Student: The target is a DUF4276 family protein from Gammaproteobacteria.

Target sequence: MKWLVFLVEEQSMKAALDEVVPRLLEQENVIDEFYHQVLPHKGKTHLRDSIKNTLQNWGIPDSHFIILHDKDSADCLLLKQKIATLCVEAGHPKTLIRIPCHELESWFLGDLAAIDKAFGTHLQKLQNKRKFCDPDKLANAKEELKKYVHHYQQISGARAIAKQMSLTDNRSHSFKVFISGILKLLKETQL

Starting minibinder sequence: NKLSKKEKEKEANKEIRKVHKVVHKVERLAEDGEDLKVVREILIKALGGVEIDQLPAEELVKEVAKKAKSAFELIIWLMQSLVLDVYKKAEKQ

The two are predicted to dock like this:
Amino acid sequence: MKWLVFLVEEQSMKAALDEVVPRLLEQENVIDEFYHQVLPHKGKTHLRDSIKNTLQNWGIPDSHFIILHDKDSADCLLLKQKIATLCVEAGHPKTLIRIPCHELESWFLGDLAAIDKAFGTHLQKLQNKRKFCDPDKLANAKEELKKYVHHYQQISGARAIAKQMSLTDNRSHSFKVFISGILKLLKETQL
Amino acid sequence: NKLSKKEKEKEANKEIRKVHKVVHKVERLAEDGEDLKVVREILIKALGGVEIDQLPAEELVKEVAKKAKSAFELIIWLMQSLVLDVYKKAEKQ
Repeated sequence: MKWLVFLVEEQSMKAALDEVVPRLLEQENVIDEFYHQVLPHKGKTHLRDSIKNTLQNWGIPDSHFIILHDKDSADCLLLKQKIATLCVEAGHPKTLIRIPCHELESWFLGDLAAIDKAFGTHLQKLQNKRKFCDPDKLANAKEELKKYVHHYQQISGARAIAKQMSLTDNRSHSFKVFISGILKLLKETQL
Repeated sequence: NKLSKKEKEKEANKEIRKVHKVVHKVERLAEDGEDLKVVREILIKALGGVEIDQLPAEELVKEVAKKAKSAFELIIWLMQSLVLDVYKKAEKQ
């Protein structure tokens, strides 16, 4: 058995991944080959300050690390290089680093049908509207989602939508890249 | 009487699967509460009679809870300790 260990910025990302990751492993028929654990943090500064110690002190063999860090500014390449350096210093140079666009809710707005199933809304007809055909371009995805789901709670809402989300049909490019990265990791660890 | 290497791995993974399920269940119970005292009590209840390195898990949870900065840090430390203890016991059989 191998381990997938996700380091994420906040608890809502854990709630989403705790639904998405087992579903992805089941889809790939490897649910019995991998355990997963998601380590939430209290924001991006806490996450970055924790990477080195977490990776150095993680003692479970056959563990593969994935770091999920929000894109804040145009310095994405510098941010990725900084995180990669911390991973190399911790002895884990092959750590997967993924930087979704602006906010987690961009992934959810990429699948309005999933939001409809989670909250009983009727949004899926809007998916082809300009702002929802490319949700990664929204700077304020969380506030946009709240316009349509007034009672959206960040942790429970993330879990509810993630439970319904398609793993293969999502308008968020950053979600598709994240899924593709995990699939590549699964293939490479099976060899 | 003696287990093969493959049978030892199968038994270890059976125990680790139990640990993995309990940890995720505790995380779901703690998701709405961030109080370390509450999570400590949930973990002690869930681990009644379990030993880690021949010590009661309850005592180890209490000691780690003094150092933990969050409920999830405590949960993750415990998961690691249980998984590593399972691997250690499997190697000695």

Tutor: All structures and binding outcomes here are computed predictions, not measurements.

Student: What does H20->F + E27->S do to the binder?

Tutor: The modelled interaction gets far weaker, so the start remains the working design. Binder H20 rests against target W3 and Y35 and hydrogen-bonds to the H36 backbone, while binder E27 forms a salt bridge with target K14 and a hydrogen bond with Q37. Phenylalanine cannot make histidine's hydrogen bond, and serine is short and uncharged. Either could matter, but the variant has no reliable placement to inspect.

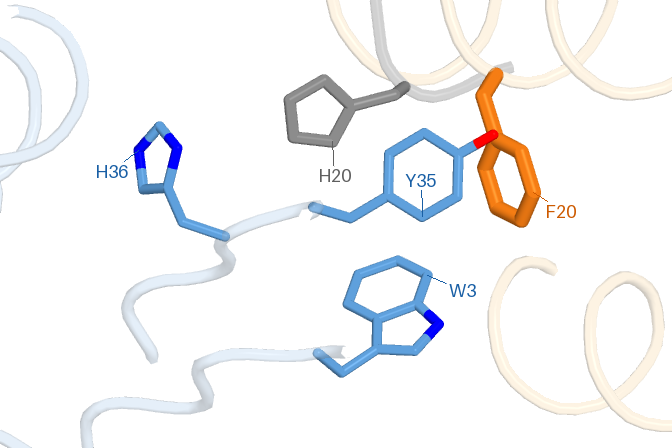
H20->F is shown near target W3, Y35 and H36, with the old side chain gray, the new one orange and target residues blue. The close-ups each come from a single predicted structure, whose polar contacts are dashed; the text counts only contacts that most of the models share.

Student: And E27->Q + R28->H?

Tutor: This is a far poorer predicted binder, with no dependable bound arrangement. Histidine should ease the repulsion between binder R28 and target R159, but glutamine gives up the charge that pairs with target K14. That loss may dominate, though the changes are not separated.

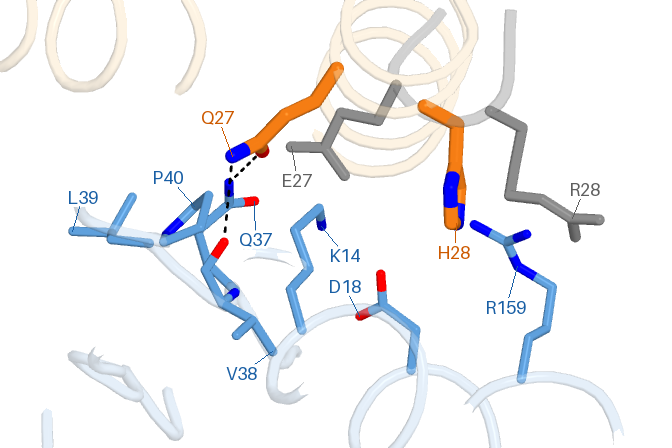
E27->Q + R28->H is shown with target K14, D18, Q37 and R159 among the surrounding residues.

Student: How does Q80->R fare?

Tutor: The modelled interface improves, and this becomes the working design. Binder Q80, on helix 4, hydrogen-bonds to the backbone of target G59. Arginine bonds instead to the backbones of target N57 and W58, still lying against W58 and I60. Its long chain and hydrogen-donating tip seem suited to a nonpolar patch edged by backbone carbonyls. Binder W77 also settles against target T54, N57 and W58, although binder H24 leaves target H36.

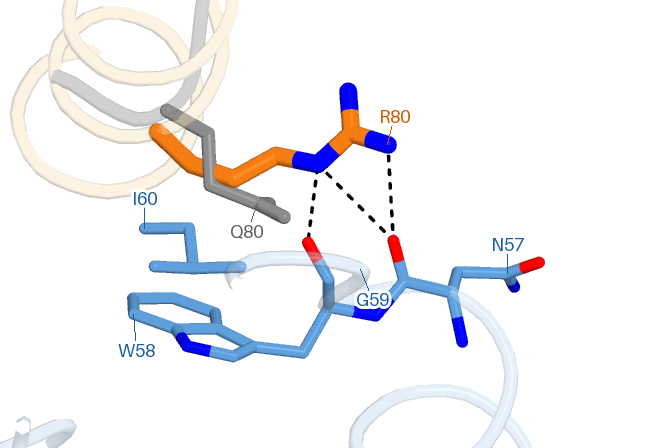
Q80->R is shown beside target N57, W58, G59 and I60.

Student: What about F72->S + I76->M?

Tutor: It underperforms in silico and is dropped. Binder F72 covers target Q11, K14 and P40, whereas serine touches L39 and P40 and bonds to the P40 backbone. Methionine at binder position 76 trades target Q37 for T54, and binder W77 loses contact with target T54 and W58. The new hydrogen bond apparently fails to repay the lost aromatic packing.

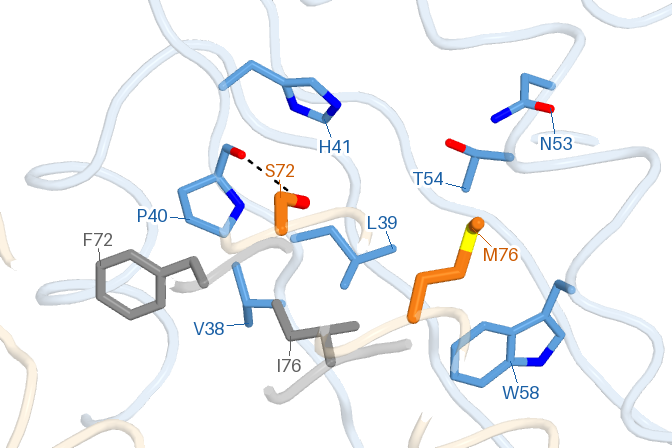
F72->S + I76->M is shown with target residues including L39, P40, T54 and W58.

Student: What happens with E31->V?

Tutor: The modelled interaction gets weaker. Binder E31 leans on target I155 and forms a salt bridge with R159, while the short, neutral valine makes no lasting contact. Binder R28 picks up a salt bridge with target E19, and binder H24 returns to target H36, but these seem insufficient. E31 stays.

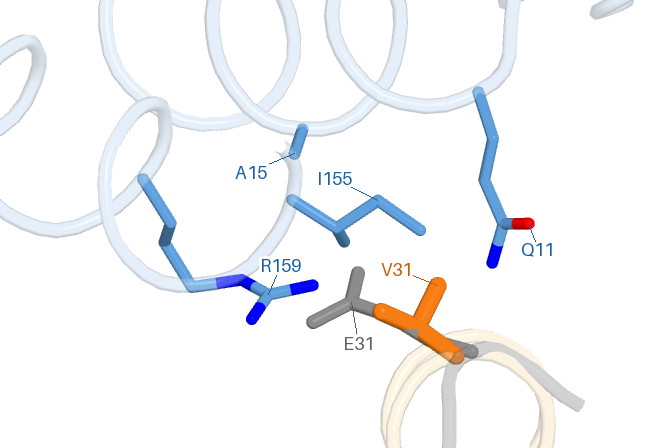
E31->V is shown near target Q11, A15, I155 and R159.

Student: And R28->E + E31->F?

Tutor: The modelled interface deteriorates sharply, leaving the binder's position uncertain. Glutamate at 28 could in principle attract target R159, but phenylalanine at 31 removes the existing salt bridge to it. Moving the acid one helical turn may be no substitute, or the ring may fit badly.

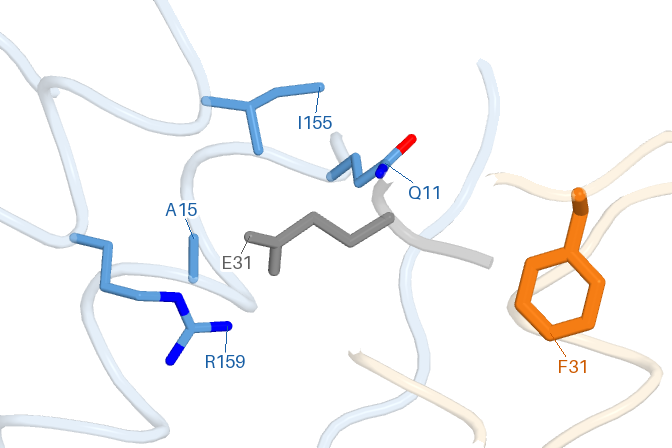
E31->F, laid onto the earlier design's pose, is shown with target Q11, A15, I155 and R159.

Student: What comes of I16->P + R17->I?

Tutor: It is a much poorer predicted binder, without a trustworthy placement. In the starting design, binder I16 sits against target W3 and Y35, and binder R17 against that same tyrosine. Proline lacks the backbone hydrogen a helix needs, so it may distort helix 1, though the isoleucine could contribute too.

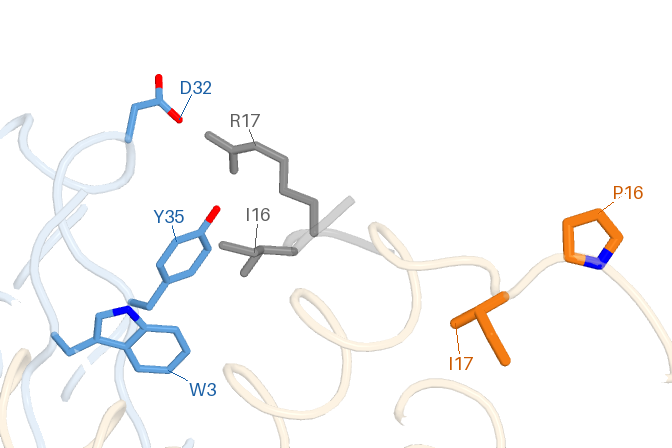
I16->P + R17->I, laid onto the earlier design's pose, is shown with target W3, D32 and Y35.

Student: How about H20->E + E73->K?

Tutor: This variant underperforms badly in silico. Binder H20 only grazes target H36 in the working design, as binder E73 does target H46, and the variant cannot be placed reliably, so contacts explain little. One possibility is that a charge at 20 is unwelcome beside the rings of target W3 and Y35.

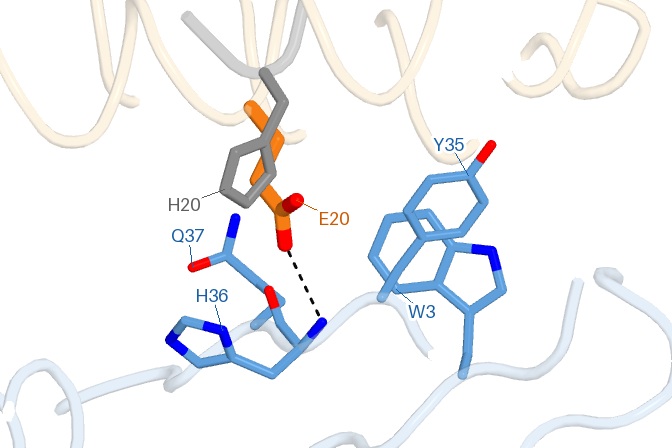
H20->E is shown near target W3, Y35, H36 and Q37.

Student: What does E27->F + E31->L give?

Tutor: The modelled interaction gets much weaker, and no clear binding mode emerges. These binder glutamates pair with target K14 and R159, which nonpolar side chains cannot do. This part of the target seems to need opposite charges more than extra hydrophobic surface.

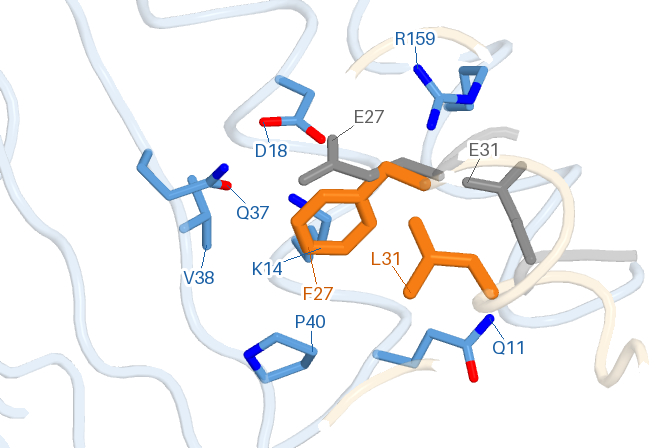
E27->F + E31->L, laid onto the earlier design's pose, is shown with target residues including K14, Q37 and R159.

Student: And R80->F?

Tutor: The modelled interface deteriorates severely, with no settled placement. Phenylalanine might pack against target W58 and I60, but it cannot reproduce arginine's hydrogen bonds to the target backbone. Since glutamine also bonds to backbone here, the position appears to need a flexible donor.

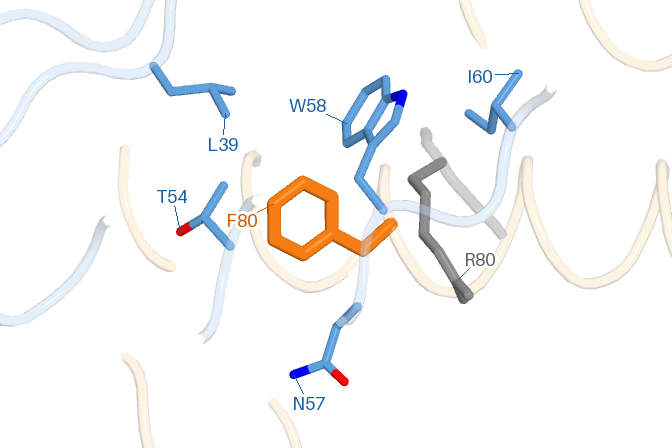
R80->F is shown beside target L39, T54, N57, W58 and I60.

Student: What is the effect of V83->W?

Tutor: It makes a far poorer predicted binder. Binder V83 nestles against target W3 and I60. Tryptophan is probably too bulky for that space, although the variant's arrangement is too uncertain to confirm a clash.

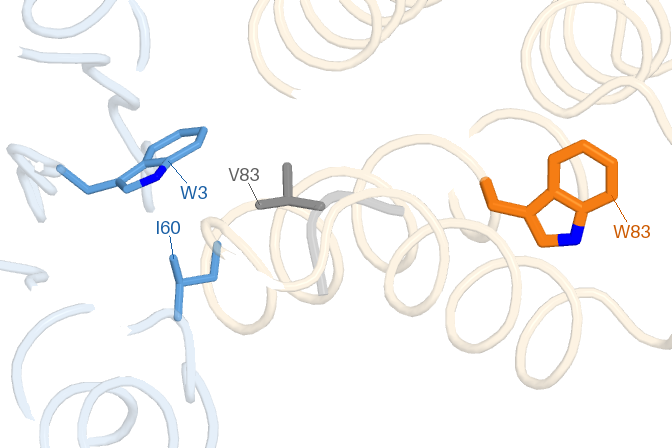
V83->W, laid onto the earlier design's pose, is shown with target W3 and I60.

Student: How does K62->E + A71->P do?

Tutor: It outperforms the working design in silico, and both changes carry forward alongside R80. Neither binder position holds a contact with the target before or after, so contacts do not explain the gain. Proline might steady the beginning of helix 4, or glutamate on helix 3 might improve the charge balance, but both ideas are conjecture.

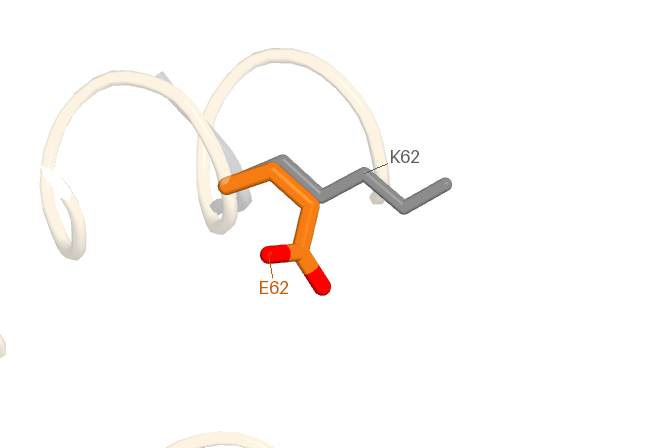
K62->E is shown with no target residue close enough to draw.

Student: What about N13->Y + R28->D?

Tutor: The modelled interaction gets far weaker. Binder N13 touches target M1 and hydrogen-bonds with Y35; tyrosine instead lies against target W3 and Y35 and bonds to H36. Binder D28 gains a salt bridge with target R159. Each looks attractive locally, but the binder shifts: its E27 leaves target K14 and Q37 for R159, and its E31 loses the bridge to that arginine. The new contacts seem to displace more valuable ones.

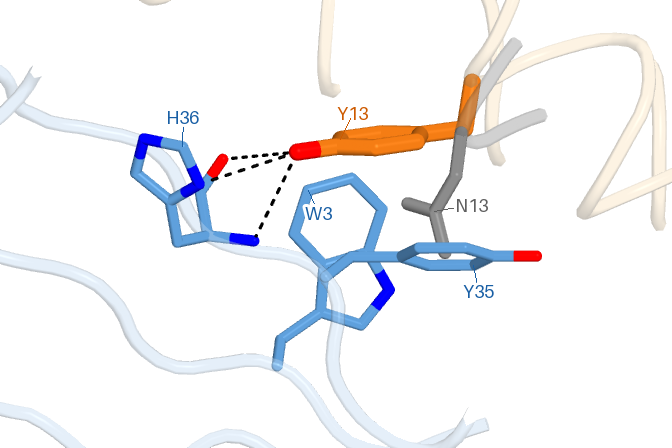
N13->Y is shown with target W3, Y35 and H36, the old binder laid onto the new pose.

Student: And N13->V + W77->L?

Tutor: The modelled interface deteriorates greatly. Valine keeps the contact with target M1 and the backbone hydrogen bond to Y35, but loses asparagine's side-chain bond. Leucine loses tryptophan's hold on target T54, N57 and W58, perhaps for lack of reach. Either loss could be responsible, and gains elsewhere, including a salt bridge from binder R17 to target D32, do not compensate.

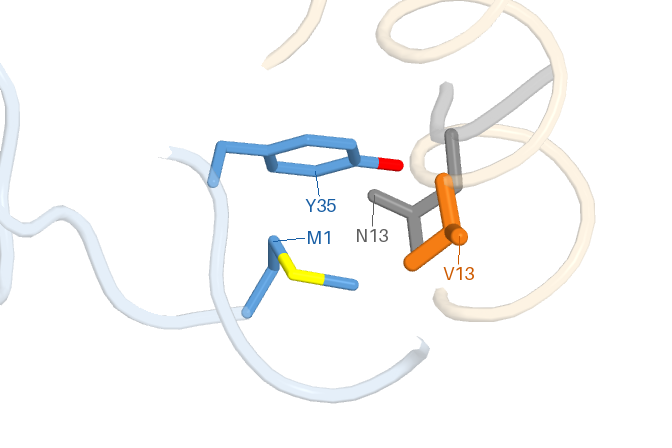
N13->V is shown beside target M1 and Y35.

Student: What happens with L84->I + Y87->D?

Tutor: It underperforms by a wide margin in silico, and where it sits is unclear. Binder L84 meets target I60, and binder Y87 rests on target P61. Aspartate replaces a ring with a small charged group, while isoleucine branches closer to the backbone. Either could spoil this nonpolar fit.

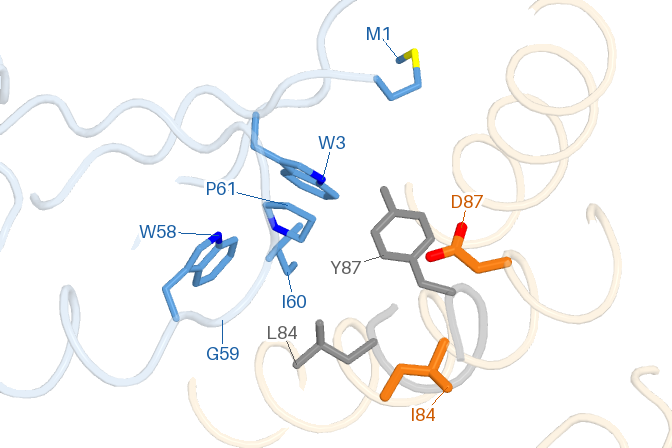
L84->I + Y87->D is shown with target residues including W3, I60 and P61.

Student: How about E15->Q?

Tutor: Predicted binding is essentially unchanged, so the working design keeps E15. Neither side chain engages the target consistently, which may be why removing the charge matters little.

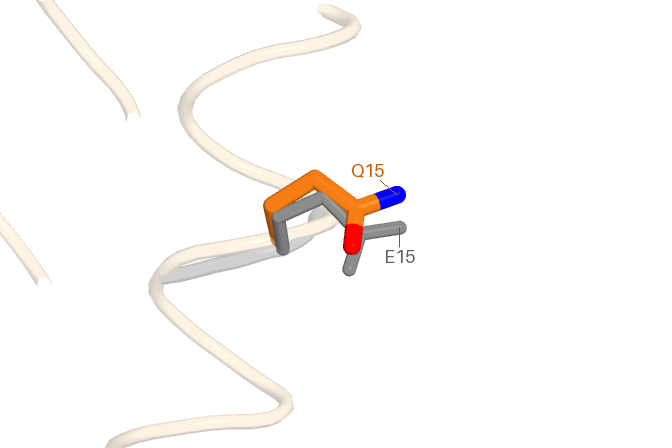
E15->Q is shown with no target residue near enough to draw.

Student: What does H20->L + H24->R do?

Tutor: The modelled interaction gets stronger, and both changes are kept. Binder H20 only brushes target Y35 and H36, whereas leucine packs against W3 and Y35. Binder H24 has no lasting contact, but arginine hydrogen-bonds to target Q37 and the H36 backbone, despite the nearby positive charge of target K14. Nonpolar packing and a longer donor could both help, and neither can be credited alone.

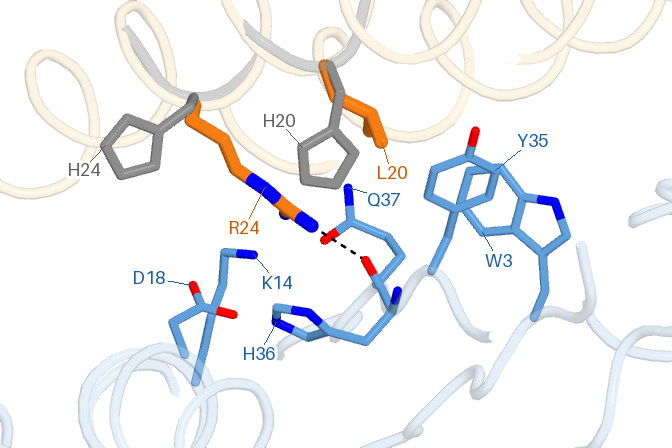
H20->L + H24->R is shown with target W3, K14, D18, Y35, H36 and Q37.

Student: Which design is best overall?

Tutor: The one carrying H20->L + H24->R + K62->E + A71->P + Q80->R. It is a far better predicted binder than the start, and its interface is modelled with confidence.

Final sequence: NKLSKKEKEKEANKEIRKVLKVVRKVERLAEDGEDLKVVREILIKALGGVEIDQLPAEELVEEVAKKAKSPFELIIWLMRSLVLDVYKKAEKQ

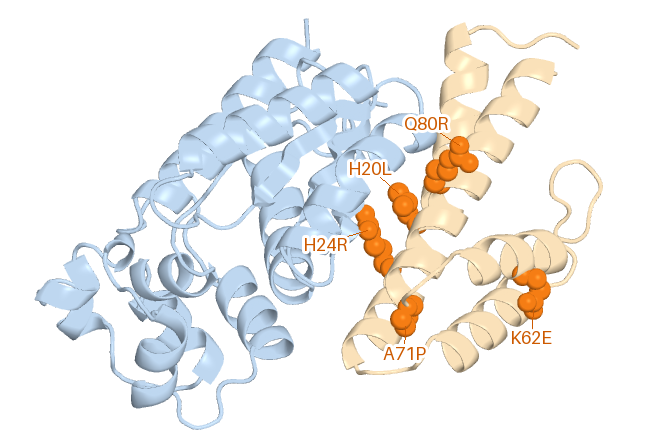
The whole final complex is shown with the target pale blue, the binder pale orange and side chains that differ from the start as orange spheres.

Student: So what does this target want from a binder?

Tutor: The predictions favor closely fitted nonpolar side chains around target W3, Y35, W58 and I60, supplied by binder I16 and L20 on helix 1 and I76, M79, V83 and L84 on helix 4. Aromatic rings extend that surface, with binder F72 on target P40, binder W77 on target W58, and binder Y87 on target P61.

They also favor hydrogen bonds from binder N13 to target Y35, and from long donors at binder 24 and 80 to the target backbone. Acids are preferred at binder 27 and 31, facing target K14 and R159. The evidence is cleanest at binder 31, 80 and 83, where single changes isolate the effect.

The predictions argue against removing those acids, crowding binder position 83 or replacing the donor at 80 with phenylalanine. Paired changes also suggest avoiding proline within helix 1, a negative charge at 20, smaller replacements for the aromatic rings, and new contacts that pull the binder away from its existing salt bridges.